# Substitutions in a minibinder for ribosomal protein bS20

The target was the bacterial small ribosomal subunit protein bS20.

Target sequence: MPLHGSAAKRHRQSEKRRLRNKMVKTRVRSSTRRFLEFVDEKAGEEAQNQYREVSSLLDRAVSKGVLHKNTAARKKRRLHKMLVSLR

Starting minibinder: DDDDDDDDDEEDDAKVWSALMRFYDRVQEVLDAGPSADERRAAIAALTADFRRDVAGVPVTGDRGRLAIFIADYIADAAADDDDDDDDDD

All structures and effects on binding described here were computed by a prediction model, not measured in a laboratory.

## 1. A14S, M21I and A46S

These substitutions altered the binder's first two helices. The starting design could not be placed reliably on the target, so the original residues had no assignable contacts. The changes made predicted binding weaker. The mutant's placement was also uncertain, leaving the cause unknown.

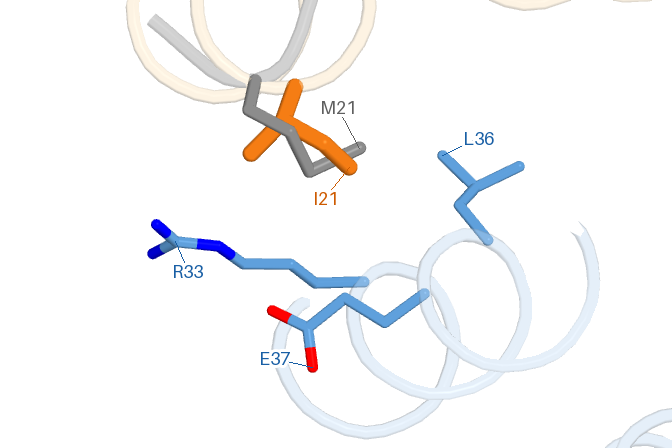
M21I near target Arg33, Leu36 and Glu37, with the old side chain gray, the new one orange and target residues blue. In every panel, a dashed line is a polar contact in that particular model; the description keeps to bonds found in a majority of the models.

## 2. I71P, Y74L and D77S

All three positions lay in binder helix 3, without established target partners. Predicted affinity fell, and no dependable binding mode emerged. Proline may have disrupted the helix, but its effect was not isolated.

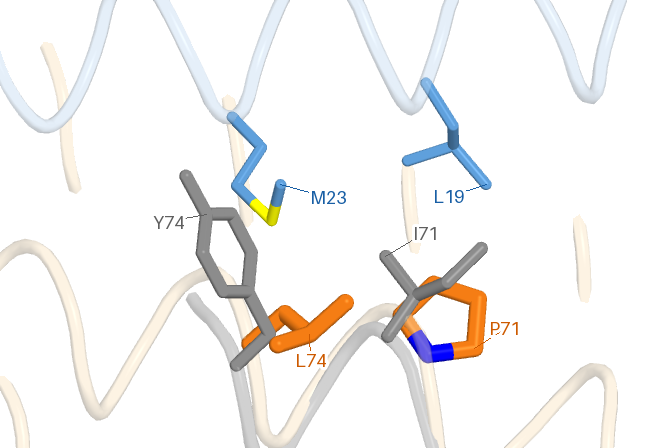
Y74L and I71P near target Leu19 and Met23, with the old binder superposed on the new pose.

## 3. D25E and L67F

Binder Asp25 (helix 1) and Leu67 (helix 3), neither with known contacts, were enlarged. The pair yielded a looser predicted binder, whose position was too uncertain to show why.

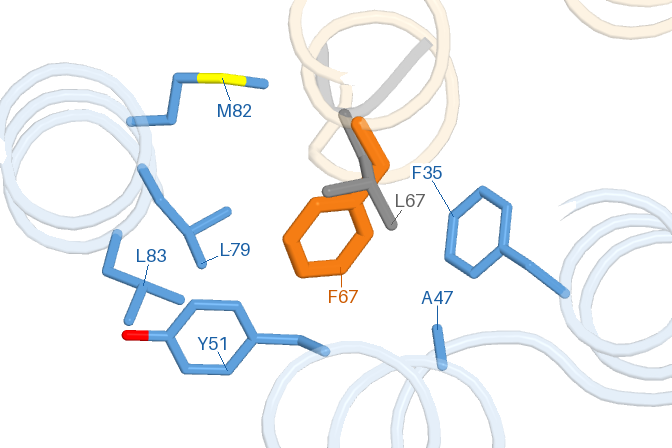
L67F near target Phe35, Tyr51, Leu79 and Met82, with the old binder superposed on the new pose.

## 4. W17D, Q28G and L31Y

These substitutions replaced three residues of binder helix 1 whose contacts were unresolved. Owing to them, the modelled complex weakened. Its geometry stayed uncertain, although aspartate and glycine both tend to destabilize helices.

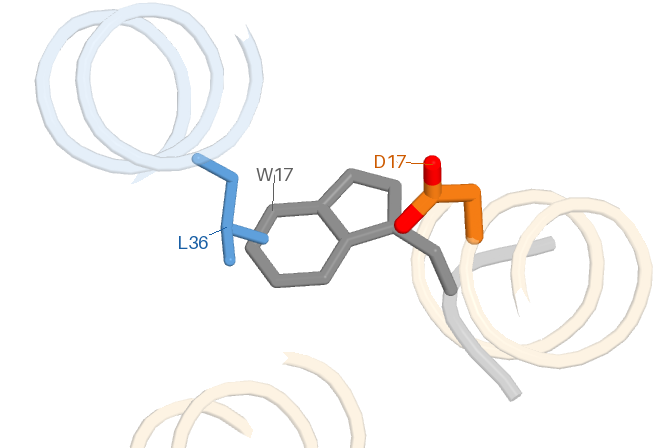
W17D near target Leu36, with the old binder superposed on the new pose.

## 5. D77T

Binder Asp77 had no identifiable partner. When D77T removed its charge, the predicted complex was no different in strength and still poorly defined. The starting design remained the current lead.

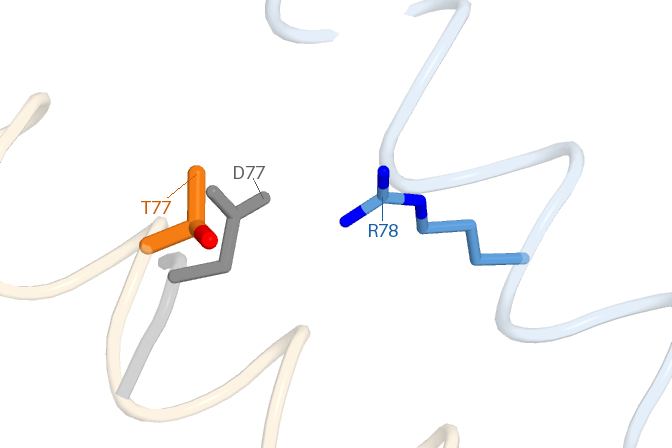
D77T near target Arg78.

## 6. Q28I, F70Y and D77N

Binder Gln28, Phe70 and Asp77 likewise had no dependable contacts. The triple mutant was predicted to bind worse, and no trustworthy interface was available to explain the loss.

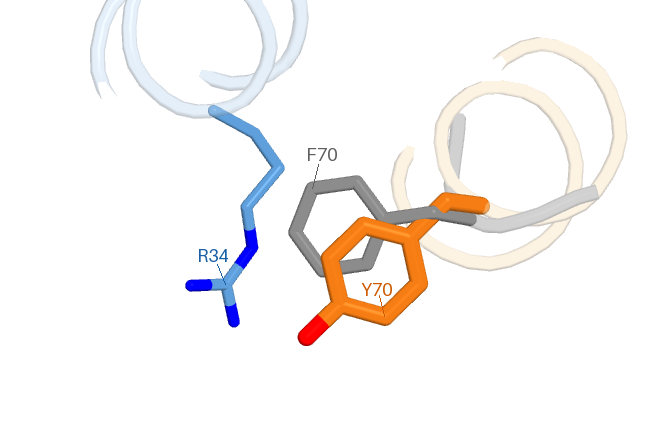
F70Y near target Arg34, with the old binder superposed on the new pose.

## 7. A78D

Ala78, in binder helix 3, had no defined contacts. A78D made predicted binding much stronger, and the mutant became the current lead. The binder now adopted a well-defined pose in which Asp78 formed salt bridges with target Arg29 and Lys75. A carboxylate engaging both basic residues probably anchored the helix.

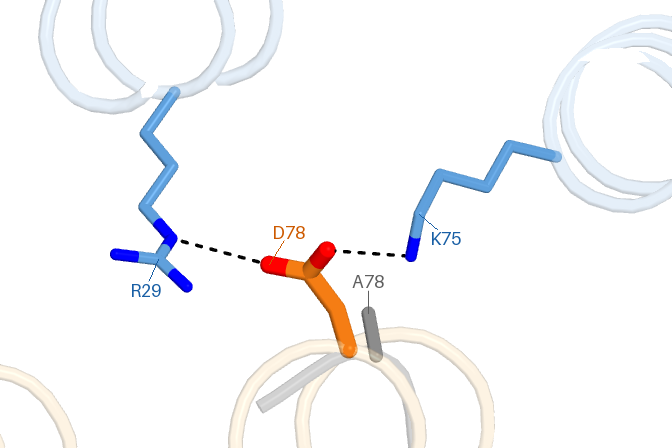
A78D with target Arg29 and Lys75.

## 8. F70V and D82N

Binder Phe70 rested against target Arg78, Lys81 and Met82. Binder Asp82, in a loop, formed a backbone hydrogen bond to target Lys25 and a salt bridge with Arg29. With F70V and D82N, predicted affinity dropped. Neither new residue held a persistent contact, and the binder shifted. Lost aromatic surface, lost charge or both could have been responsible.

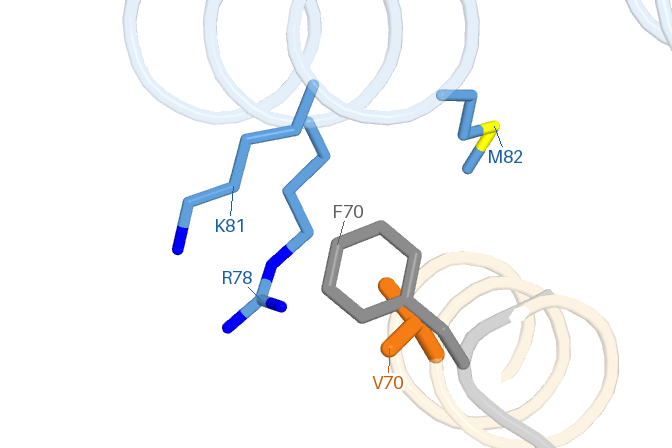
F70V with target Arg78, Lys81 and Met82.

## 9. K15R and W17F

In binder helix 1, Lys15 had no lasting target contact, while Trp17 lay against target Asp40. The two substitutions yielded a tighter predicted binder, which became the current lead. Arg15 remained unengaged, but Phe17 met both Asp40 and Leu36 of the target, and binder Met21 also reached Leu36. The smaller ring may have allowed closer hydrophobic packing, though W17F was not tested alone.

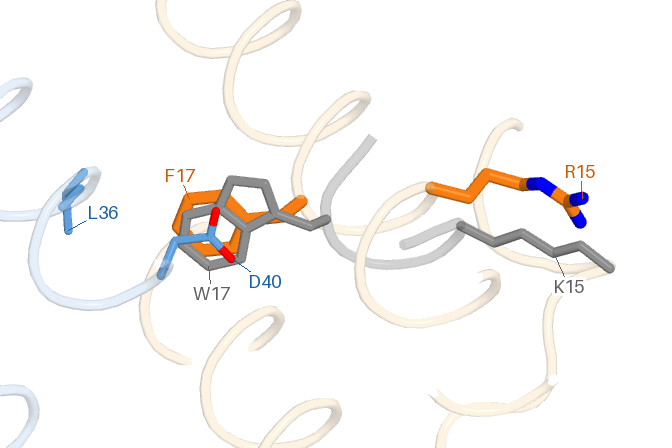
W17F and K15R, shown with target Leu36 and Asp40.

## 10. D86S

Binder Asp86 sat in a loop without a stable target partner. After D86S, the modelled complex was about as strong as before, and the current lead was kept. Ser86 was equally unengaged, and a new salt bridge from binder Asp77 to target Arg74 brought no evident benefit.

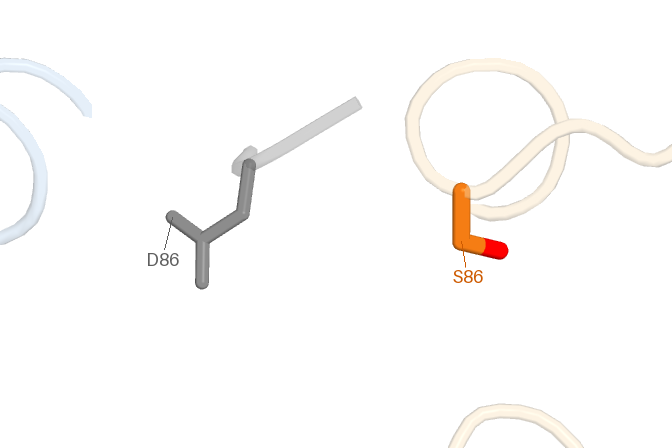
D86S, with the old binder superposed on the new pose and no target residue close enough to draw.

## 11. M21L and D73G

Binder Met21 contacted target Arg33 and Leu36, whereas Asp73, in helix 3, only grazed target Arg78. When both substitutions were introduced, the predicted complex was much weaker. Leu21 retained only Arg33, and Gly73 made no lasting contact. The binder shifted, costing its Asp78 the bridge to target Arg29 and its Arg64 contacts with target Asp40 and Lys42. Leucine's shorter reach or glycine's loosening of the helix may have displaced the interface.

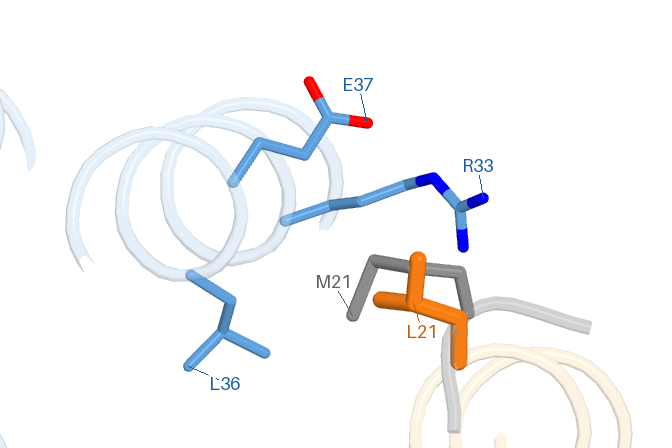
M21L with target Arg33, Leu36 and Glu37.

## 12. Y24D and R64Y

Binder Tyr24 lay against target Arg29, Arg33 and Leu36 and hydrogen-bonded to the Arg29 backbone. Binder Arg64, in helix 3, sat against target Asp40 and the like-charged Lys42, forming a salt bridge with Asp40 and hydrogen bonds to the Val39 and Asp40 backbones. The double mutant was predicted to bind far worse. It could no longer be placed reliably, plausibly because two well-connected side chains were removed at once.

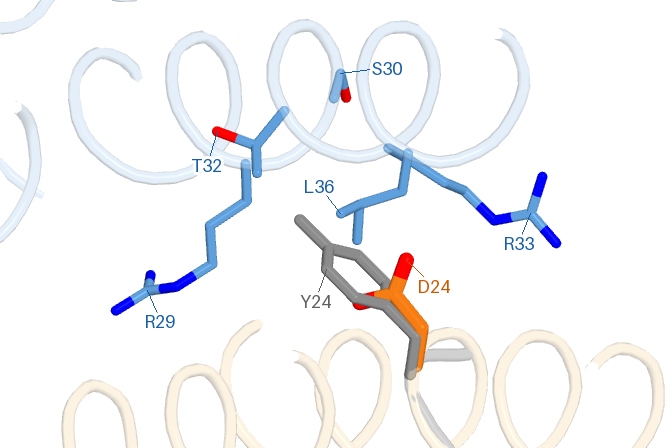
Y24D near target Arg29, Thr32, Arg33 and Leu36, with the mutant superposed on the earlier design's pose.

## 13. D85Y

Binder Asp85, a loop residue, formed a salt bridge with target Lys25. D85Y made predicted binding no different and was not retained. Tyr85 lay against target Lys25, Val66, Leu67 and Lys75, so added packing apparently offset the lost ion pair.

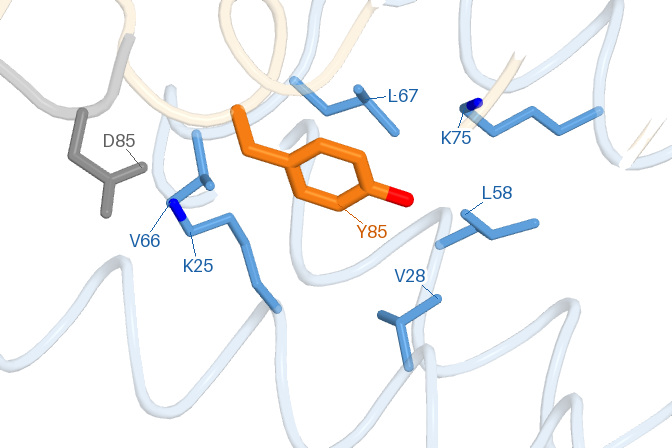
D85Y with target Lys25, Val66, Leu67 and Lys75.

## 14. F70H

Binder Phe70 covered target Arg78, Lys81 and Met82. With F70H alone, predicted affinity declined. His70 merely brushed Met82, and the pose moved. Binder Tyr74 gained target Leu36 and binder Asp81 bridged to target Arg78, but binder Arg64 and Leu67 lost contacts. A smaller, more polar ring seemed ill suited to methionine and the aliphatic stems of the basic residues.

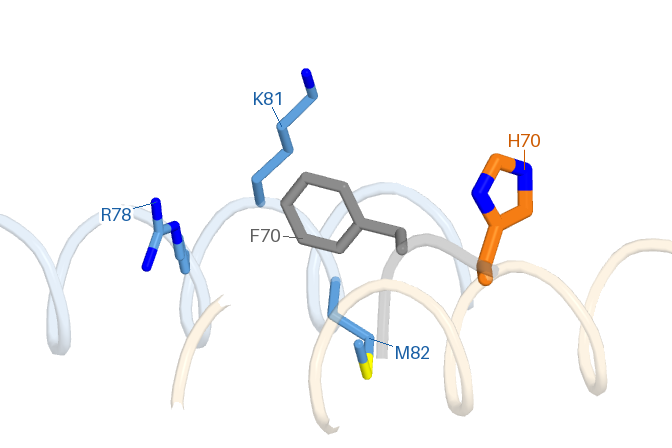
F70H with target Arg78, Lys81 and Met82.

## 15. L31A

Leu31, in binder helix 1, leaned on target Arg29. L31A yielded a looser predicted binder. Ala31 scarcely reached Arg29, and binder Phe17 lost target Leu36, suggesting that leucine's bulk helped seat the whole helix.

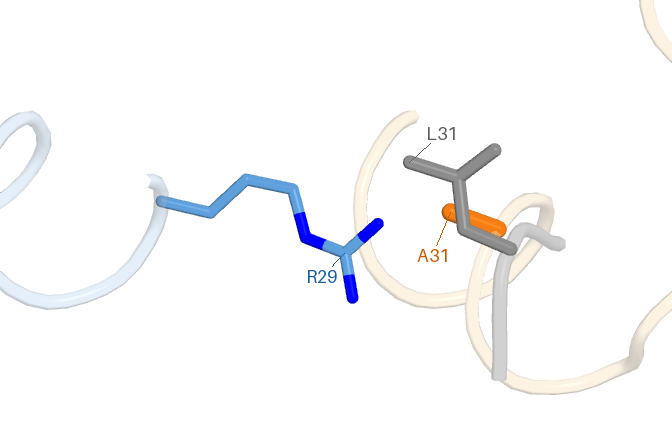
L31A with target Arg29.

## 16. D25N and D89G

Binder Asp25 formed a salt bridge with target Arg33, and Asp89, near the binder's C-terminus, lightly touched target Arg17. Owing to the two substitutions, the modelled complex weakened sharply. Asn25 offered Arg33 only a hydrogen bond, and Gly89 grazed target His68. Binder Phe17 and Met21 both lost target Leu36, although binder Asp77 gained a bridge to target Arg74. Neutralizing Asp25 was the likelier cause, but was not tested separately.

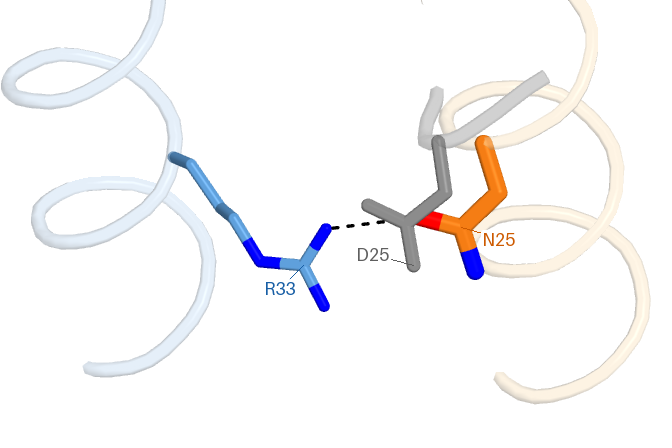
D25N with target Arg33.

## 17. Y24F and F70W

Binder Tyr24 contacted target Arg29, Arg33 and Leu36, with a hydrogen bond to the Arg29 backbone, while binder Phe70 contacted target Arg78, Lys81 and Met82. When both were replaced, the predicted complex was tighter, and the mutant became the current lead.

Phe24 gave up the hydrogen bond but kept the packing and added target Thr32. Trp70 spanned target Lys81, Met82 and Ser85. Elsewhere, binder Phe17 gained target Glu37 and binder Asp77 bridged to target Arg74, while binder Leu31 and Tyr74 lost target Arg29 and Met82, respectively. Broad nonpolar rings appeared to suit both sites, though their contributions could not be separated.

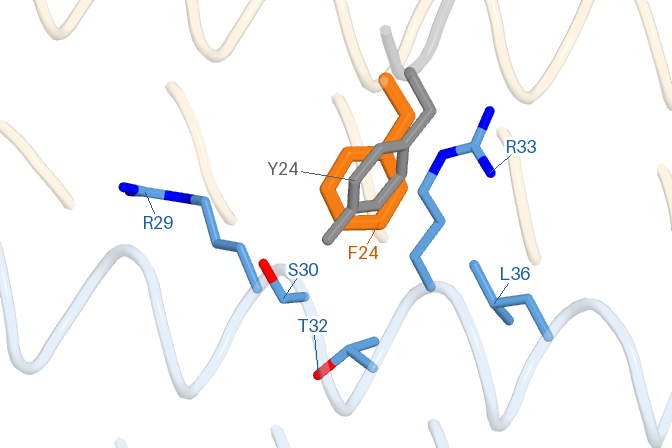
Y24F with target Arg29, Thr32, Arg33 and Leu36.

## 18. D13R, L67R and A80L

Binder Asp13 (helix 1) and Ala80 (helix 3) had no persistent target contacts, while binder Leu67 rested on target Val39 and Met82. The triple mutant was predicted to bind better and became the current lead.

Arg13 only skimmed target Asp40, and Leu80 stayed unengaged. Arg67 hydrogen-bonded to the backbone and side chain of target Ser85 and lay against Leu86, despite the nearby positive charge of Lys42. Binder Leu31 and Tyr74 recovered their lost contacts, and binder Asp84 bridged to target Lys25. However, the Phe24–Thr32, Arg64–Asp40 packing and Asp77–Arg74 contacts (binder residue first) disappeared. Arginine's reach and hydrogen bonding at position 67 offered a plausible but unisolated explanation for the gain.

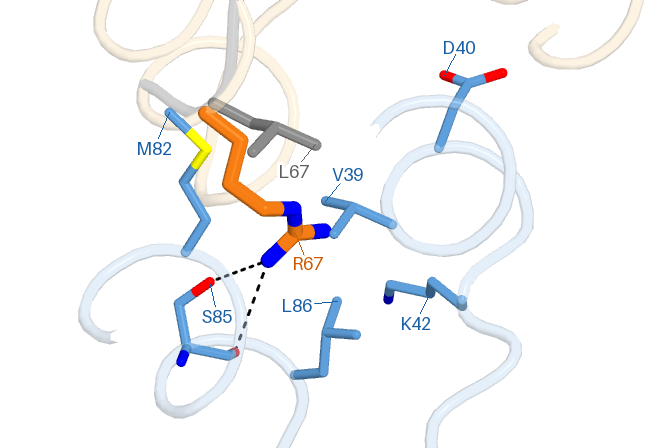
L67R with target Val39, Lys42, Met82, Ser85 and Leu86.

## The best design and what the target favored

The best design carried D13R, K15R, W17F, Y24F, L67R, F70W, A78D and A80L. It had a confidently modelled interface and was predicted to bind far better than the starting design.

Final sequence: DDDDDDDDDEEDRARVFSALMRFFDRVQEVLDAGPSADERRAAIAALTADFRRDVAGVPVTGDRGRRAIWIADYIADDALDDDDDDDDDD

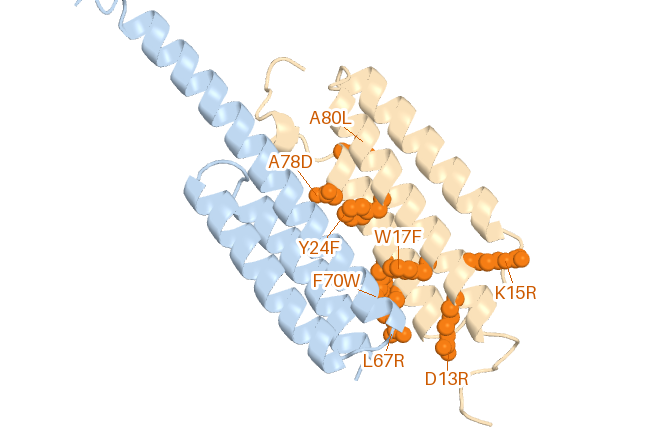
The final complex, with the target pale blue, the binder pale orange and side chains differing from the start as orange spheres.

The predictions favored acidic side chains facing the target's basic residues. The clearest case was binder Asp78, between target Arg29 and Lys75. Binder Asp25, Asp77, Asp81 and Asp84 also paired with target Arg33, Arg78, Lys75 and Lys25, respectively.

They also favored sizeable hydrophobic side chains on two helices. In binder helix 1, Phe17, Met21 and Phe24 surrounded target Leu36, and Leu31 supported target Arg29. In helix 3, Trp70, Ile71 and Tyr74 converged on target Met82, while Arg67 supplied hydrogen bonds to target Ser85. Binder loop positions 85 and 86 tolerated the substitutions tried.

The predictions disfavored a small side chain at binder position 31 and a smaller or more polar one at position 70. Less certainly, because the changes came in combinations, they argued against neutralizing Asp25 or Asp82, replacing Met21 or Arg64, removing the ring at position 24, and placing glycine or proline within the helices.